# Reading a minibinder interface on a Flavobacteriales protein

Our target is an N-terminal domain-containing protein from Flavobacteriales, possibly just one domain of it.

Target sequence: MTDKQQQHIEKKKSLIALSKVAKEIQELEDEPRNINSILIEDFYSKGEHQEFNTFQEWIKQGKRVKKGEKAFLVWGRKRKSNQDQATAEPQTKEEKEFSFFPLCYLFSNAQVQTADAKN

Starting binder, a helical design of 73 residues: QNYDFDNITLPEVIYVLFGMYDKLSQKEKSKYGDKLEEKLNSIEDDELYEEIVEKIAEDDKDYDELMKLAKQV

The site centers on a target helix bearing F55, Q56, I59 and K60. Around it lie G62 through V65, the aromatics Y105 and F107, a loop carrying R79, and another helix presenting H8 and K11. The binder approaches mainly with helices 2, 3 and 4.

All structures and changes in binding here are computed, and none is measured. We compare each mutant with the reference, the best design up to that point.

## 1. Y21F and E50D

Y21, in binder helix 2, lies against target I59, G62, R64 and A115 and hydrogen-bonds to the backbone of I59 and K63. E50, in helix 4, hydrogen-bonds to target H8.

Predicted binding is improved, and this mutant becomes the reference. F21 keeps the packing without the hydroxyl and adds target K63, while the shorter D50 hydrogen-bonds to both H8 and Y105. Either replacement could be responsible.

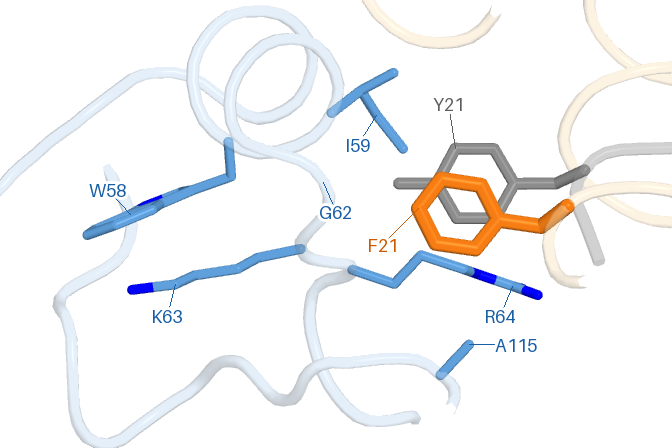
Y21F, with the old side chain gray, the new one orange, and target residues including I59, G62 and R64 blue. These views use one predicted model apiece and draw its polar contacts as dashes; only those that persist from model to model count as bonds in the text.

## 2. D22F, L36V, L40N and D46N

Binder D22 touches target A115, L36 rests on target F55 and Q56, and L40 grazes Q56. D46 forms a salt bridge with target R79.

The predicted effect is strongly negative, and the model cannot place the binder reliably. Losing the charge pair and shrinking a hydrophobic contact are both plausible causes.

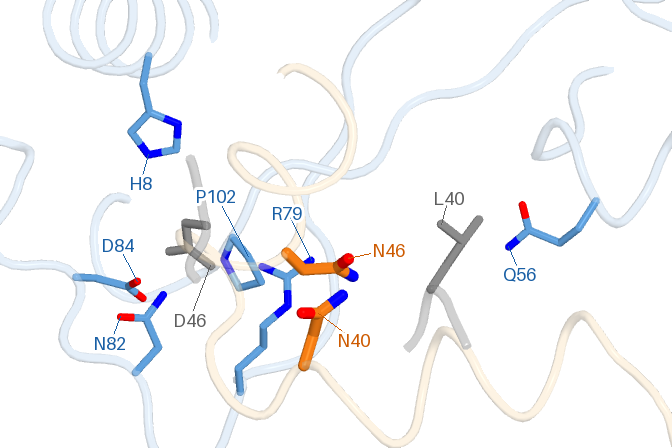
D46N and L40N laid onto the reference pose, near target Q56 and R79.

## 3. F21D and D22M

In helix 2, F21 covers the target patch around I59, G62 and R64, and neighboring D22 touches target A115.

By the model, this mutant is far less likely to bind, and no dependable pose emerges. A small, charged aspartate probably cannot stand in for a ring against those backbone and aliphatic surfaces, although D22M may contribute.

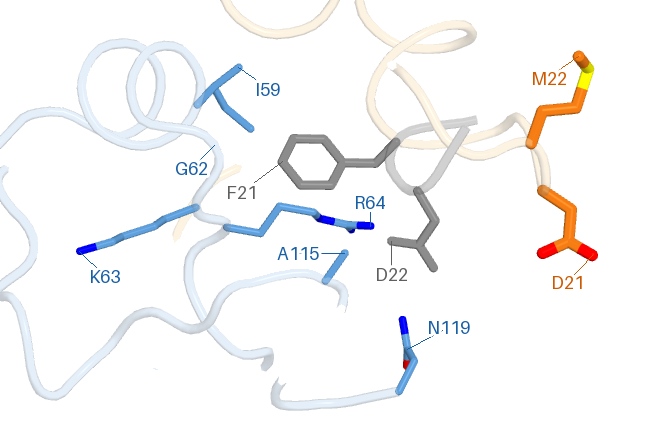
F21D and D22M laid onto the reference pose, beside target I59, R64 and A115.

## 4. Q26H and D50L

Q26, in binder helix 3, hydrogen-bonds to the backbone of target K60. D50 bonds to target H8 and Y105.

Predicted binding is greatly reduced. H26 only skims the target, and L50 meets target L103 instead of its former partners. Leucine cannot accept hydrogen bonds, which may explain part of the loss.

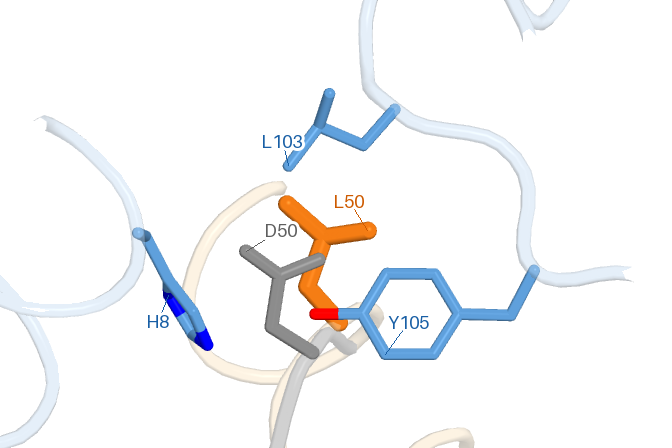
D50L with target H8, L103 and Y105.

## 5. D34Q, E37Q, I43Q and D50T

Binder D34 and E37 both form salt bridges with target K60. The backbone of loop residue I43 bonds to target R79, and D50 engages target H8 and Y105.

The predicted effect is large and negative, leaving the binder's position uncertain. Three acids disappear together, which likely suits this lysine- and arginine-rich site poorly.

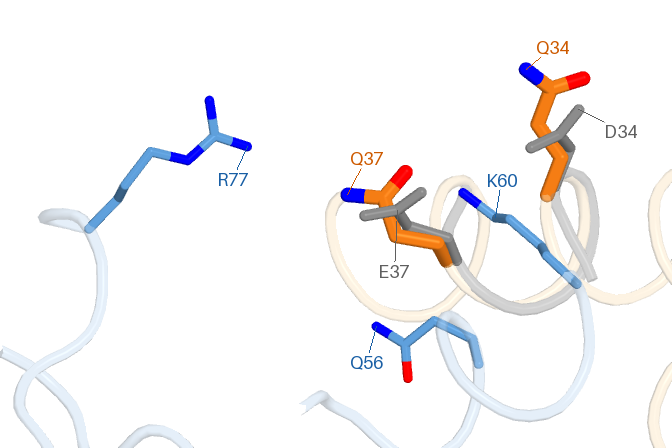
E37Q and D34Q laid onto the reference pose, near target Q56 and K60.

## 6. E37R, Y49W, E51Y and E58S

Binder E37 pairs with target K60. Along helix 4, Y49 leans on target R79 and Y105, E51 touches target K4, and E58 brushes target G68.

Predicted binding falls sharply, with no trustworthy complex. Arginine at 37 would face the positive K60, so repulsion is a reasonable suspect among the four changes.

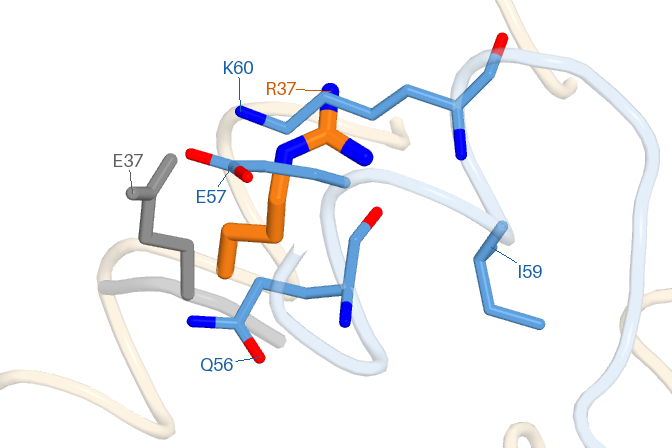
E37R laid onto the reference pose, beside target Q56, E57 and K60.

## 7. N41V and D50F

N41, in binder helix 3, makes glancing contact with target R77, while D50 hydrogen-bonds to target H8 and Y105.

The model finds this mutant much less likely to bind. V41 remains marginal, and F50 lies against target H8, P102 and L103. As with leucine, nonpolar contact seems a poor exchange for an acid at 50.

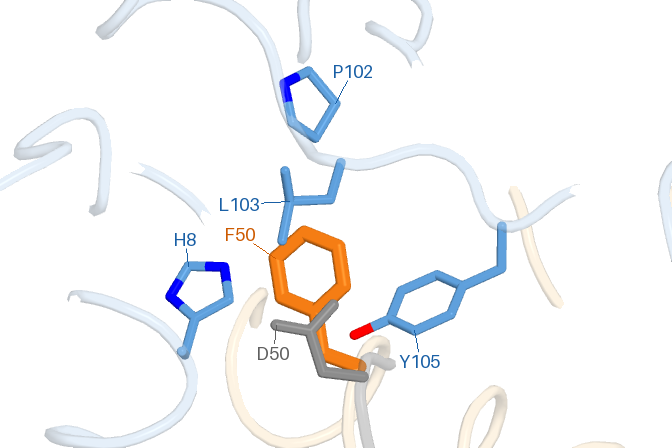
D50F among target H8, P102, L103 and Y105.

## 8. K23Y and K31R

These binder lysines sit in helices 2 and 3, and neither touches the target consistently.

The predicted effect is positive, and we have a new reference. Y23 and R31 also stay clear of the target, though binder K29 now meets target G62. The contacts offer no real explanation for the gain.

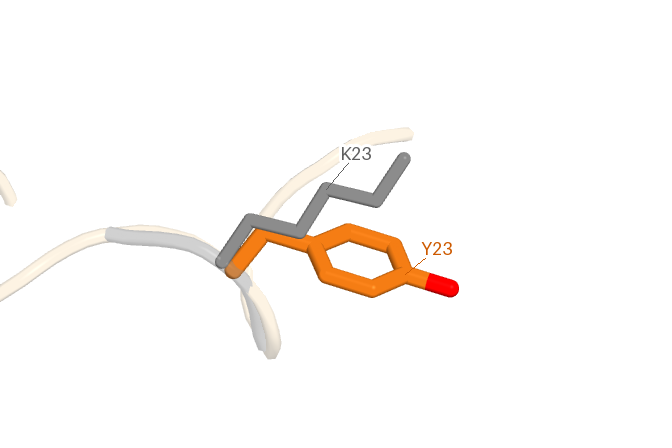
K23Y, with no target residue near enough to draw.

## 9. E44Q and Y49W

Binder loop residue E44 grazes target R79 through S81. Y49 rests against target R79 and Y105.

Predicted binding is reduced. Q44 remains peripheral, and W49 keeps R79 but trades Y105 for target P102. Binder D50 also loses its hydrogen bond to H8 and its packing against Y105, suggesting that the larger ring disturbs its neighbor.

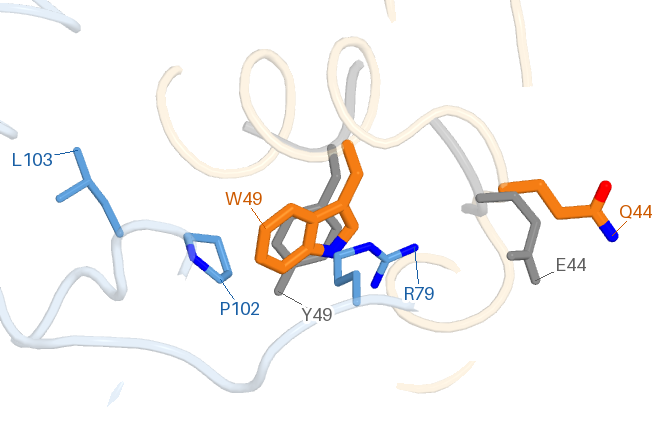
Y49W and E44Q near target R79 and P102, with the old binder laid onto the new pose.

## 10. K29R and E58D

Binder K29 touches target G62. E58, ending helix 4, now contacts target K70 and bonds to the backbone of target A71.

Predicted binding is essentially unchanged, so the reference stands. R29 adds a hydrogen bond to the G62 backbone, while the shorter D58 loses its partners. The changes may cancel, or both may matter little.

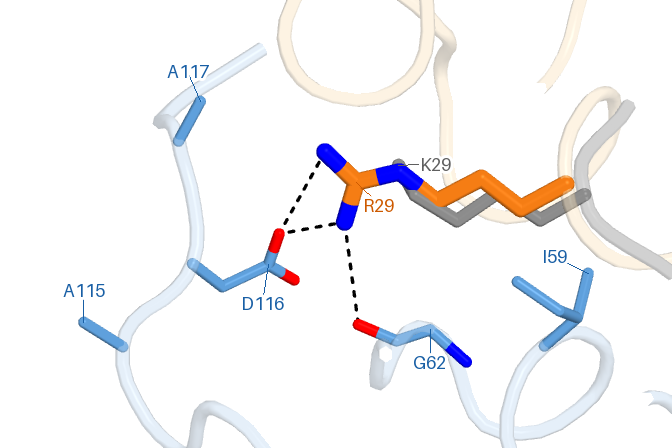
K29R near target I59, G62 and A115.

## 11. F21L and Y49M

Binder F21 spans target I59, G62, K63, R64 and A115, while Y49 lies along target R79 and Y105.

The predicted effect is strongly negative. L21 loses G62 and K63, M49 makes only faint contacts, and binder E37 loses its salt bridge to target K60. Hydrophobicity alone appears insufficient: one or both positions may need a flat ring.

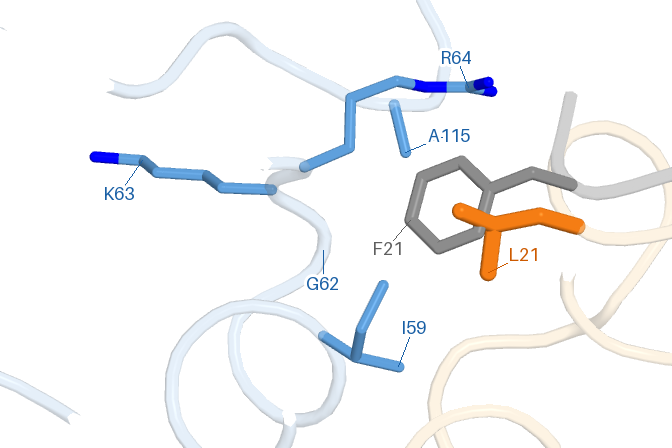
F21L against target I59, G62, K63, R64 and A115.

## 12. S30K, E44M, V53T and D59V

Binder S30 brushes target K60, E44 skims the target's R79 loop, and V53 sits against target Y105. D59, in the loop after helix 4, has no lasting partner.

This mutant is more likely to bind, by the model, and becomes the reference. K30, M44 and T53 make only light contacts, but V59 settles against target V65 and F107. Binder A57 also gains contact with target Y105, and D46 bonds to target S81. Covering a hydrophobic patch with valine is an appealing explanation, though no mutant tests it alone.

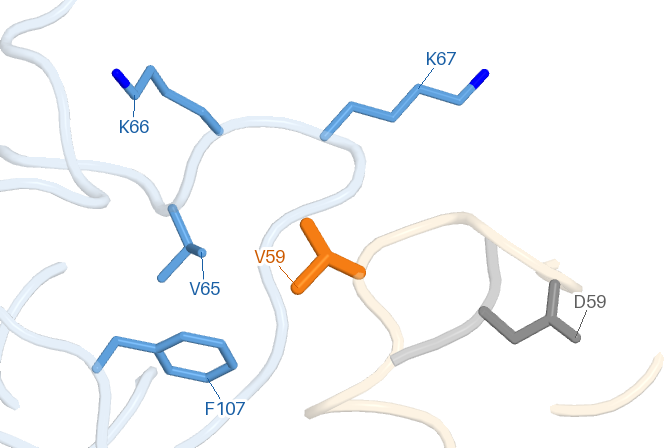
D59V beside target V65 and F107, with the old binder laid onto the new pose.

## 13. Q1N and Y32F

Neither Q1, at the binder's tip, nor Y32, in helix 3, has a regular target partner.

Predicted binding is greatly reduced. N1 stays away, while F32 reaches target I59. Meanwhile, binder F18 loses target F55, F21 loses target K63, and Q26 loses its backbone bond. The new contact may come at the cost of shifting established ones.

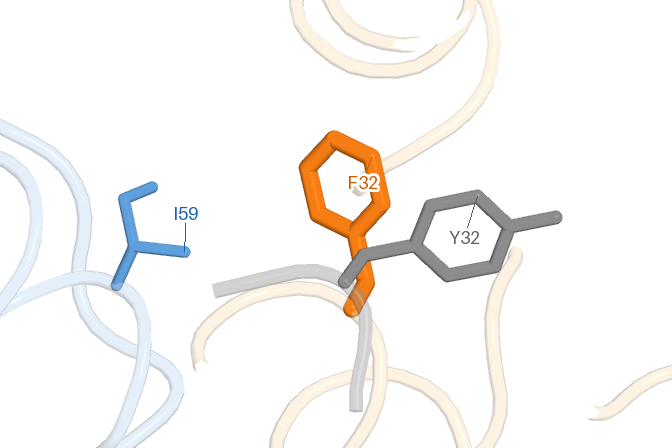
Y32F with target I59.

## 14. F18Y, G33E, I43V and E54Q

Binder F18 contacts target F55, G33 lies close to the same target helix, and the I43 backbone bonds to target R79. E54 pairs with target K11 and rests on target Y105.

The predicted effect is heavily negative, and the binder adopts a different pose. Y18 loses contact, E33 pairs with target K60, V43 leaves R79, and Q54 moves to target V65 and K67. Crowding at 33 or the lost K11 salt bridge could drive this rearrangement.

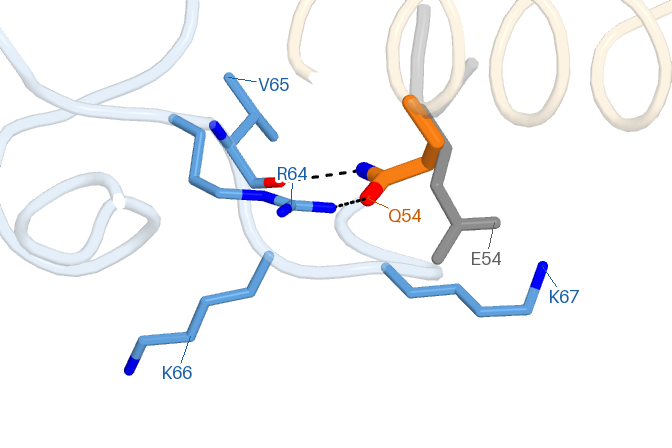
E54Q near target V65 and K67, with the old binder laid onto the new pose.

## 15. E37K and T53V

Binder E37 lies against target Q56, near the acidic E57, and pairs with K60. T53 lightly touches target Y105.

By the model, binding is far less likely, and the pose is unresolved. Earlier references carried V53, so suspicion falls on the charge reversal. Mutants with glutamine, arginine or lysine at 37 all fare badly, suggesting that attraction to K60 outweighs repulsion from E57.

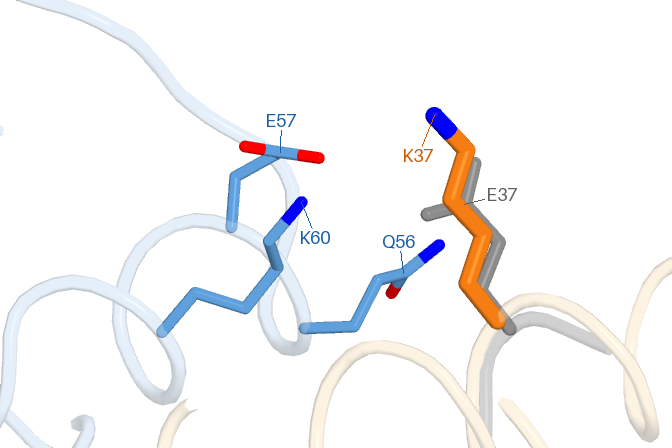
E37K with target Q56, E57 and K60.

## 16. Q26E and N41D

Binder Q26 bonds to the backbone of target K60, and N41 just reaches target R79.

Predicted binding is about the same, and we keep the reference. E26 loses the hydrogen bond, while D41 forms a salt bridge with target R77. These effects may offset each other, or both may be minor.

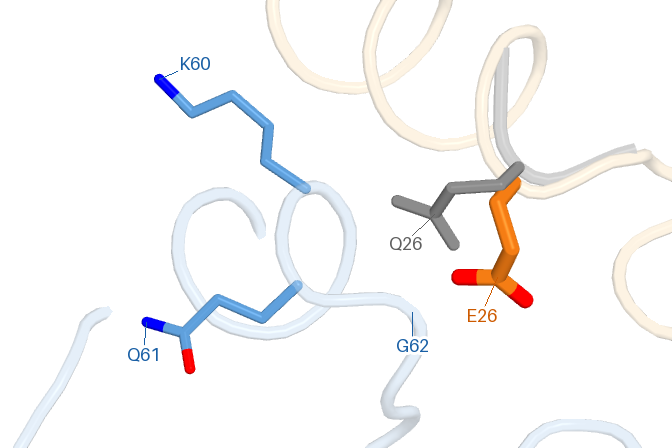
Q26E near target K60, Q61 and G62.

## 17. I14L and N41D

I14, in binder helix 2, makes no persistent target contact, and N41 grazes target R79.

The predicted effect is neutral, so neither replacement is kept. L14 stays off the interface, and this time D41 only brushes target R77 and R79. Its salt bridge therefore looks unreliable.

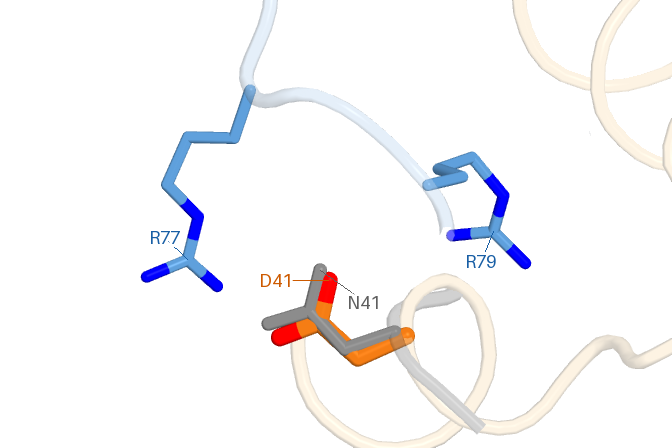
N41D with target R77 and R79.

## What this target favors

The best design overall is mutant 12, carrying Y21F, K23Y, S30K, K31R, E44M, E50D, V53T and D59V. Its predicted binding is greatly improved over the start, with a confidently modelled interface.

Final sequence: QNYDFDNITLPEVIYVLFGMFDYLSQKEKKRYGDKLEEKLNSIMDDELYDEITEKIAEVDKDYDELMKLAKQV

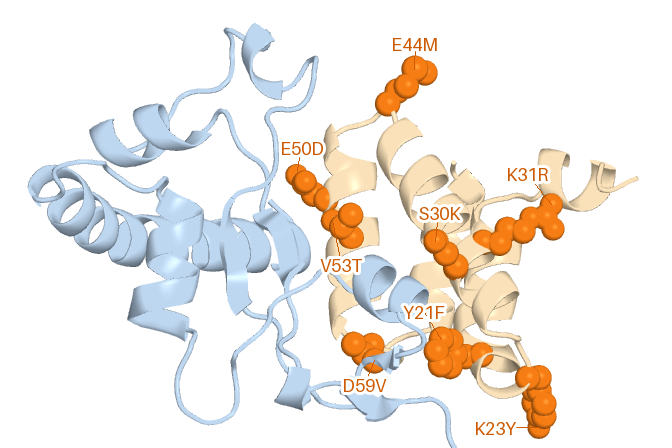
The final complex, target pale blue and binder pale orange, with side chains that differ from the start as orange spheres.

Because replacements come in groups, our lessons about single positions are inferences. The predictions favor a hydrophobic center: binder F21 over target I59 through R64, binder F18, L36 and I56 against target F55, and binder A57 and V59 by target F107. At 21, an aromatic ring seems preferable to leucine or aspartate.

Around that center, they favor acids facing the target's basic side chains: binder D34 and E37 at K60, D46 at R79, and E54 at K11. Beside target H8, binder position 50 does best with aspartate, and its neighbor 49 with tyrosine against target R79.

The predictions argue against neutralizing or reversing these acids, putting large hydrophobic residues at 50, or exchanging Y49 for tryptophan or methionine. They also favor caution at Y32, where a conservative replacement off the interface accompanies a large predicted loss.